Mutating a minibinder against a DUF192 protein

The target is a DUF192 domain-containing protein from Synechococcales.

Target sequence: MDVSPPQPQQLPLEAQWCVRDDTCVLLEVADQPEEQRLGLMQRPALPPLRGMWFPFKPARPLRFWMLNTIAPLDMVFVHQGEVIAIEADVPICPAMPCKSFGPMADADGVIELRAGEAKRLGVGVGNAVVIETIQSVTPSNDASE

Starting binder: QKKFTRKQIIEFLKLLEKEGRKKLSKEYSPDPFDFLKENTAYWLMQLVKKEGELPEDKILNAMKKIVEVNDFKNWEKLKKVALKLLKKVAQ

In silico complex, binder last:
């Protein structure tokens, strides 16, 4: 078990979630166990219309936490193509112990967004979630050099 | 005072997930044991890095606090299982 703060990961934008026809969230996809463990740890706040999708199979009650996370987030819990719960403006966890978040119901995925983004986009419980695979795009961080 | 090494704590947490799930899974819905192992491990490894070895009461206190901040029930039953497993890894 790695207990040191990790280096941040940046995954390709491989999916999208269109909250409405003209408004789509581009998603990094964390579908491998190590990617899911790392998530958005050590990442600055995401831009608007950006997120990370965490699929889980089989569905189960998911518990997410903010260990090693440096910007607050929204957590959107999804089951069978529908938002079932939203934890908005989840604060960072500066020191253990960390609280975990999630509904008491089965979920098959979580979308993490910058804090406030779910409200800004008008996302609520019951909204449809269709995760569409898109052609892989490297996030525009190449400008750093 | 009985103290536990990093290696013994890691073995304890592996056993806790396996044996705690076996003994207590019907009392918890949803099943917390993967979360408890992962979260307790992070905290205990930070403490071990600072202090070397940990006494039993620090291990149990860290677990108790994680249970409390996450509103998991039945700490006393989990504590009994944890104590038995700590004795097992201690030899």
């Amino acid at each position: 078990m790695d207990v040191s703060p990790p280096q941040p990961q940046q995954l390709p934008l491989e999916a999208q979630w269109c909250v409405r026809d003209d408004t789509c969230v581009l998603l990094e996809v964390a579908d491998q166990p190590e990617e899911q463990r790392l998530g958005l740890m050590q990442r600055p706040a995401l831009p608007p219309l950006r997120g990370m999708w965490f699929p889980f199979k089989p569905a189960r009650p998911l518990r997410f936490w903010m260990l090693n996370t440096i910007a607050p987030l929204d957590m959107v819990f999804v089951h069978q193509g529908e938002v079932i719960a939203i934890e908005a403006d989840v604060p960072i966890c500066p020191a253990m112990p960390c609280k975990s978040f999630g509904p008491m119901a089965d979920a098959d995925g979580v979308i993490e967004l910058r804090a406030g983004e779910a409200k800004r986009l008008g996302v609520g419980v019951g909204n449809a979630v269709v995760i569409e695979t898109i052609q892989s795009v490297t996030p525009s961080n190449d400008a750093s050099e | 005072q009985k103290k536990f090494t990093r290696k013994q704590i890691i073995e304890f947490l592996k056993l806790l997930e396996k044996e705690g799930r076996k003994k207590l899974s019907k009392e918890y819905s949803p099943d917390p044991f993967d979360f408890l192992k992962e979260n307790t491990a992070y905290w205990l490894m930070q403490l071990v890095k600072k202090e070397g070895e940990l006494p039993e009461d620090k291990i149990l206190n860290a677990m108790k606090k994680i249970v409390e901040v996450n509103d998991f029930k039945n700490w006393e039953k989990l504590k009994k299982v944890a104590l038995k497993l700590l004795k097992k890894v201690a030899q």

Every structure here is predicted, and each binding outcome is computed from those structures rather than measured.

The first variant, N39->D in the binder's second helix, leaves the modelled interaction about the same. Aspartate keeps asparagine's contact with target W65 and adds a hydrogen bond to target S100, but binder N70 loses one to that serine, so the changes may cancel. The starting design remains the running best.

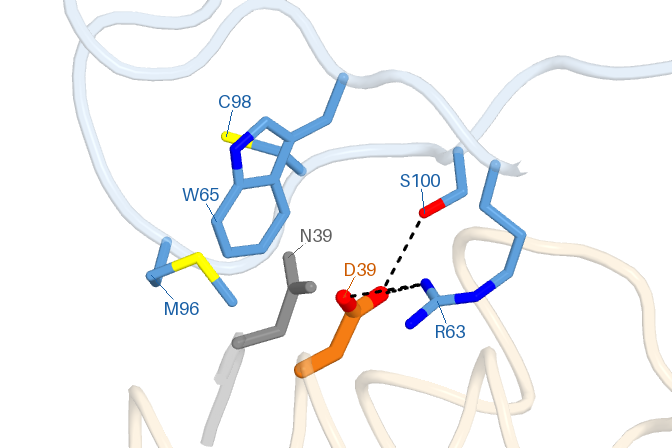
N39->D near target R63, W65, M96, C98 and S100, with the old side chain gray, the new one orange and target residues blue. Throughout, dashed lines are the polar contacts of just the one model drawn; the description keeps to bonds found in a majority of the models.

W43->M, a turn further along, has a neutral predicted effect and is not kept. Methionine lies against target M96 and P97 as tryptophan does, and extra contacts from binder F35 and N39 bring no clear gain.

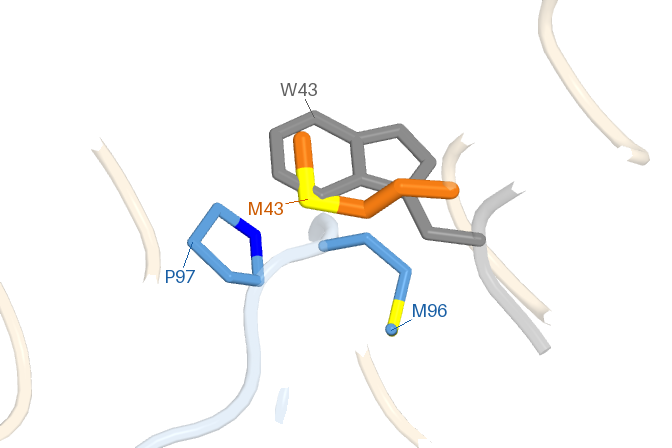
W43->M beside target M96 and P97.

With N70->F in the third helix, the design is less likely to bind, by the model. Asparagine hydrogen bonds to the backbone and side chain of target S100, which a phenyl ring cannot do. That loss is a plausible cause, though the variant's placement is too uncertain to read its contacts. N70 stays.

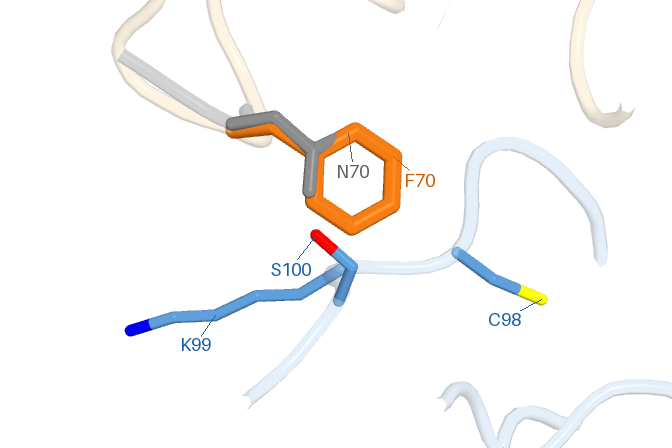
N70->F laid onto the earlier design's pose, near target C98, K99 and S100.

D31->G in the second helix makes the modelled interaction stronger. Aspartate has no consistent target contact, while glycine just grazes target P61 and R63. Elsewhere, binder F35 gains target W65, binder N39 gains a hydrogen bond to the target's C98 backbone, and binder P30 loses target M104. Removing the side chain may let the helix settle more favorably. This variant becomes the running best.

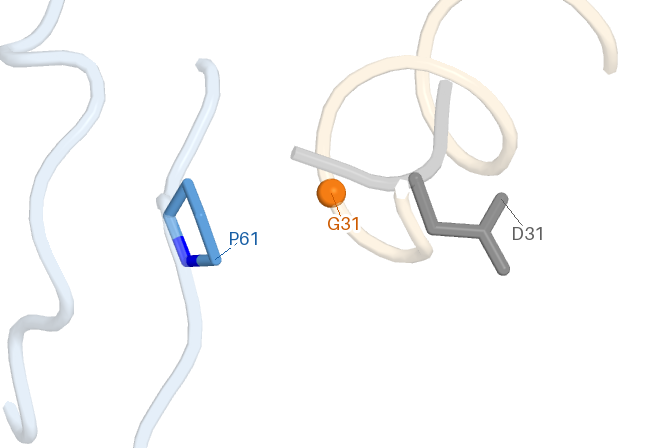
D31->G near target P61, with the old binder laid onto the new pose.

A41->L makes little predicted difference. The longer side chain reaches from the second helix to target M1, where alanine has no stable contact. Chain ends are often mobile, so touching one may be worth little. Alanine is retained.

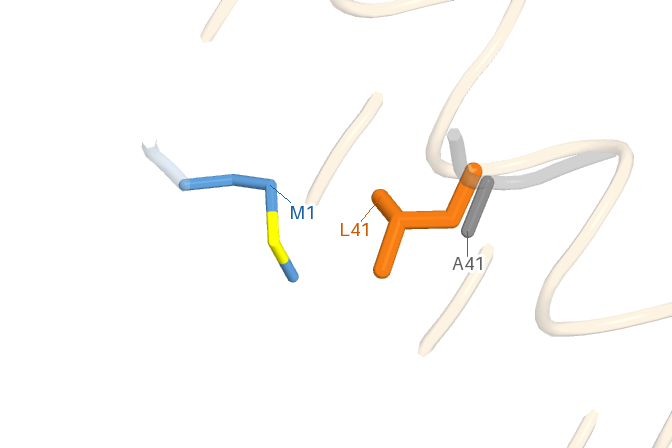
A41->L beside target M1.

For F72->L, in a binder loop, the predicted effect is negative. Phenylalanine only brushes target S100, and leucine makes no lasting contact. So small a loss hardly explains the result, though the ring might also support the binder's own fold. F72 stays.

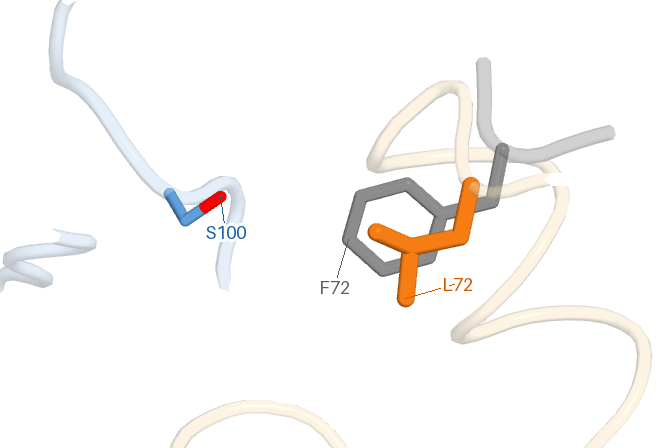
F72->L near target S100.

With N39->Q, the modelled interaction gets much stronger. Glutamine preserves the contact with target W65 and the hydrogen bond to the target's C98 backbone, and also fits against target M96, P97 and C98. Its extra methylene probably lets it fill the space between these loop residues while the amide still bonds, a reach that asparagine and aspartate lack. The running best now carries D31->G + N39->Q.

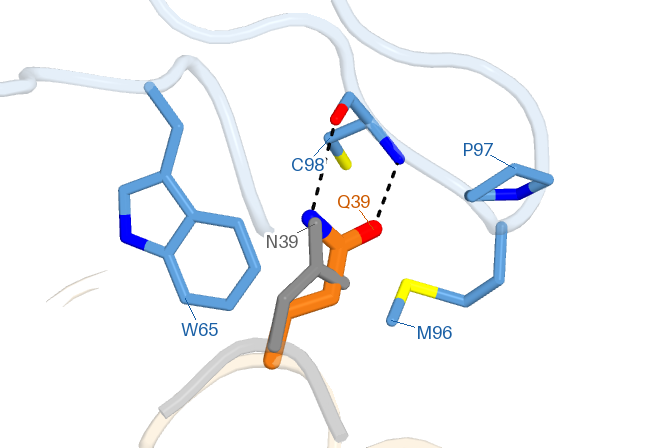
N39->Q among target W65, M96, P97 and C98.

G31->P weakens the modelled interaction. Proline sits more firmly against target P61 and R63 than glycine does, but binder D34 loses its salt bridge to target R60, binder P32 loses target R63, and binder Q39 loses target P97. The rigid ring may shift the helix at its neighbors' expense, so glycine is carried forward.

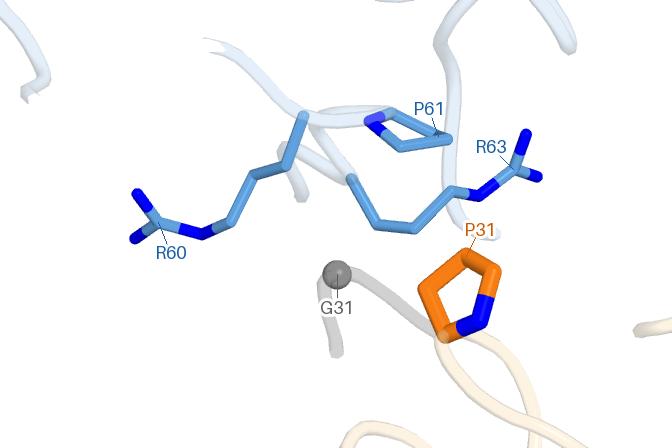
G31->P near target R60, P61 and R63.

E38->K leaves the design about as likely to bind, by the model. Lysine rests against target W65, which glutamate only skims. Charge seems to matter little at this second-helix position, and the running best is unchanged.

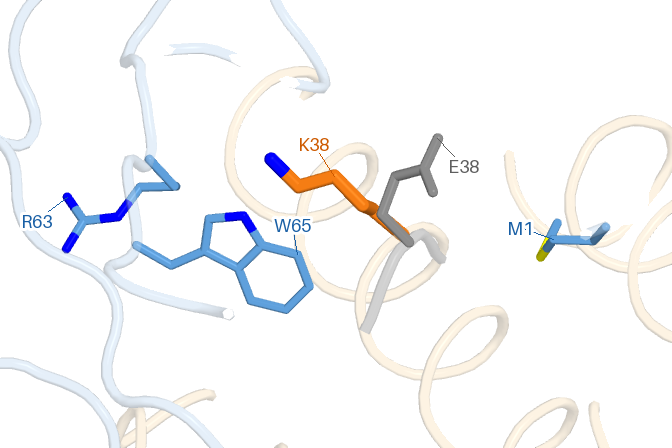
E38->K near target M1, R63 and W65.

The predicted effect of I66->G, in the third helix, is neutral. Both residues make only glancing contact with target P97, suggesting that the isoleucine side chain adds little to the interface. The mutation is dropped.

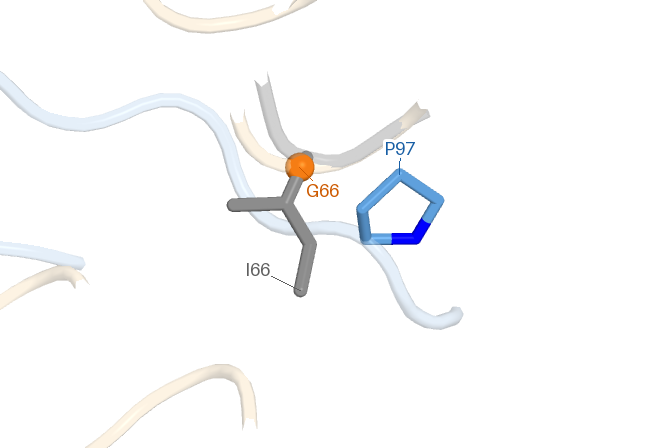
I66->G near target P97.

After Y42->H in the second helix, the modelled interaction holds level. Tyrosine contacts target M1, V3, L67 and M96 and hydrogen bonds to the V3 backbone. The smaller histidine gives up M1 and V3, keeps L67 and M96, and adds target W65, apparently an even trade. It is not adopted.

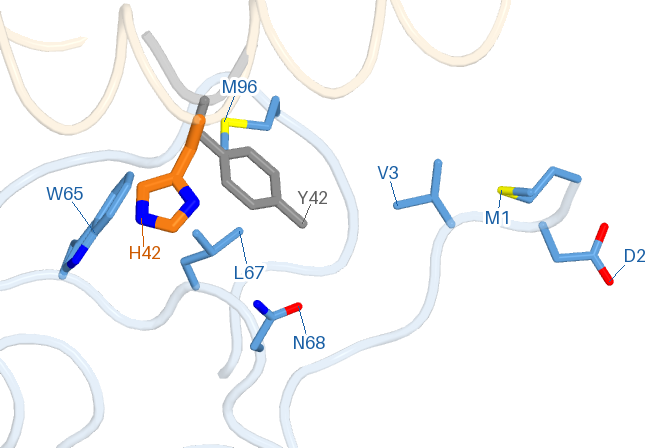
Y42->H with target M1, D2, V3, W65, L67, N68 and M96.

M45->Q has no clear predicted effect and is set aside. Either side chain lies at the fringe of target M1 and V3, and a new contact between binder K49 and target V3 brings no evident benefit.

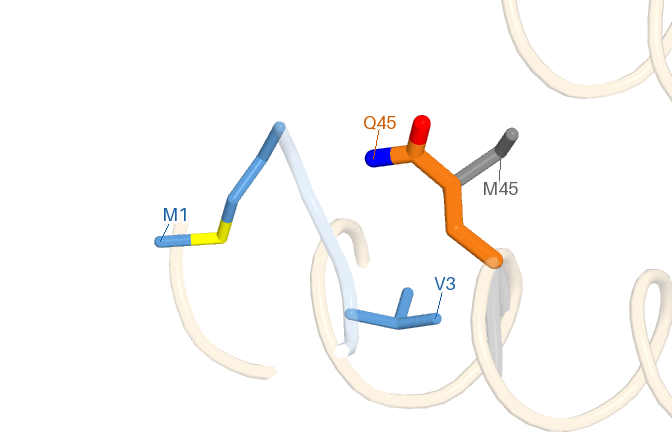
M45->Q near target M1 and V3.

With Q46->L, binding is neither more nor less likely, by the model. Leucine meets target V3 as glutamine does, and binder A41 picks up target M1. A more hydrophobic partner for that valine seems to offer no advantage, so Q46 remains.

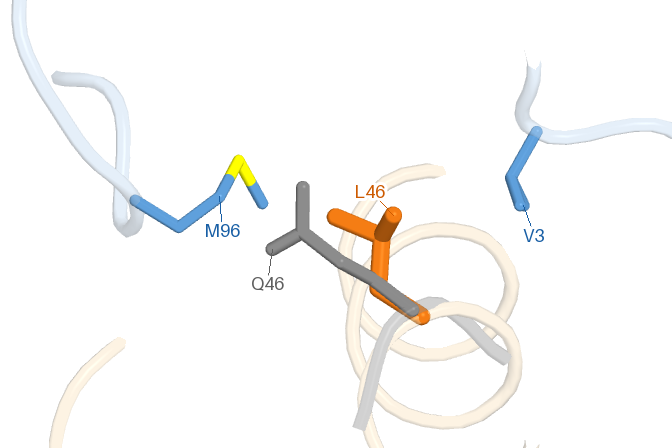
Q46->L near target V3 and M96.

Y42->Q has a positive predicted effect. Glutamine lies against target W65, L67 and M96, giving up tyrosine's contacts with target M1 and V3, hydrogen bond included. Binder Q46 also loses target V3. Histidine reaches the same partners without a gain, so the contacts alone do not explain this result. A flexible amide may simply fit the patch better than a ring. The mutation joins the running best.

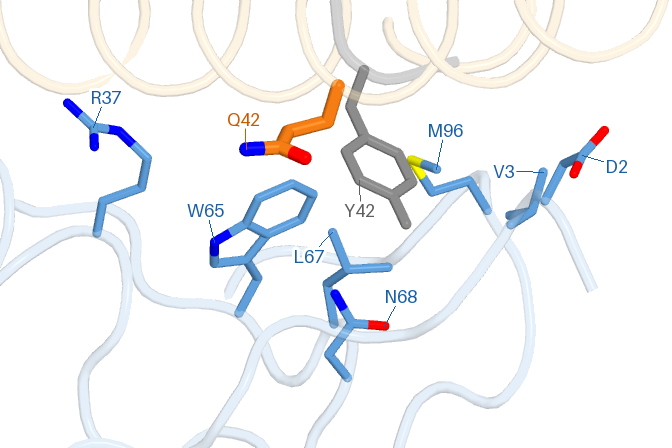
Y42->Q with target D2, V3, R37, W65, L67, N68 and M96.

F35->M leaves the modelled interaction essentially unchanged. Methionine keeps phenylalanine's contacts with target R63, W65 and S100 and adds target F64. Binder Q46 regains target V3, while binder Q39 loses target P97 and binder N70 loses target K99. These shifts seem to balance, and F35 stays.

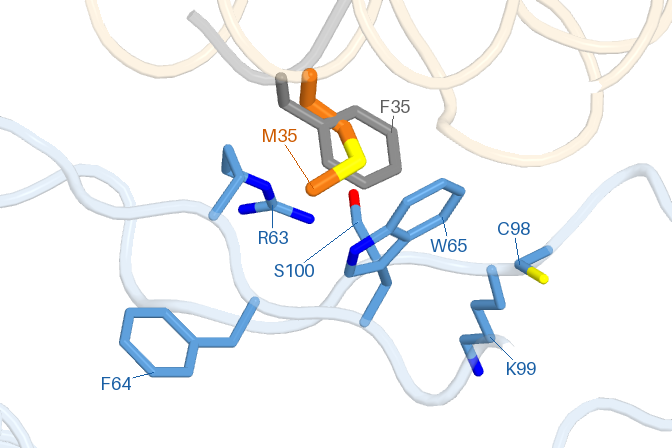
F35->M among target R63, F64, W65, C98, K99 and S100.

For W43->Y, the predicted effect is neutral. Tyrosine covers target M96 and P97 as tryptophan does, although binder Q39 loses target M96. Together with the methionine variant, this suggests that several large side chains can cover this nonpolar patch. W43 is retained.

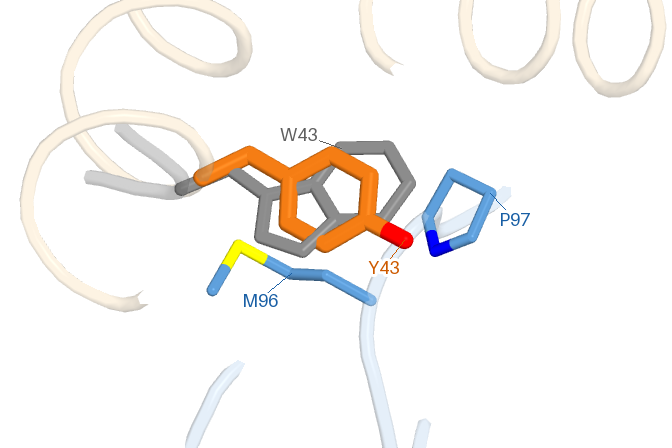
W43->Y beside target M96 and P97.

The best design overall carries D31->G + N39->Q + Y42->Q. Its modelled interaction is much stronger than the starting design's, and its interface is predicted with confidence.

Final binder: QKKFTRKQIIEFLKLLEKEGRKKLSKEYSPGPFDFLKEQTAQWLMQLVKKEGELPEDKILNAMKKIVEVNDFKNWEKLKKVALKLLKKVAQ

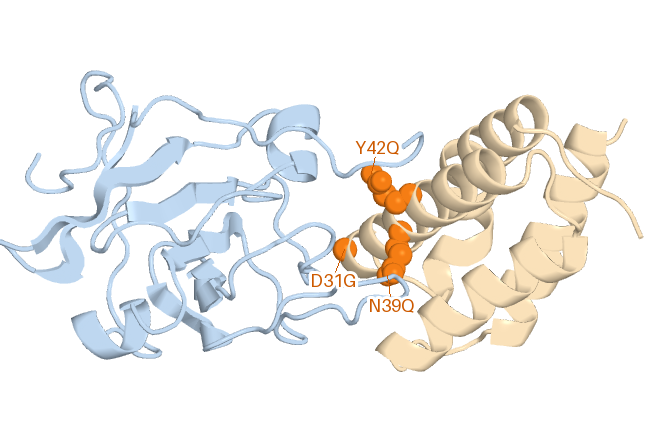
The final complex, with the target pale blue, the binder pale orange and side chains that differ from the start as orange spheres.

The predictions favor a binder that lays a helix across the target's loops around W65 and M96 to S100. At the center, they favor glutamine at binder position 39, long enough to fit among target W65, M96 and P97 while hydrogen bonding to the C98 backbone, and another glutamine at 42, against target W65, L67 and M96. Binder positions 35 and 43 flank these with large, mostly nonpolar side chains: phenylalanine or methionine at 35, and tryptophan, tyrosine or methionine at 43.

Toward the edges, the predictions favor glycine at binder position 31, with D34 nearby pairing with target R60, along with asparagine at 70 to hydrogen bond to target C98 and S100, and phenylalanine at 72. Extra nonpolar contact with the target's N-terminus earns no clear predicted gain. The binder choices to avoid, by the model, are proline at 31, phenylalanine in place of the polar N70, and leucine at 72.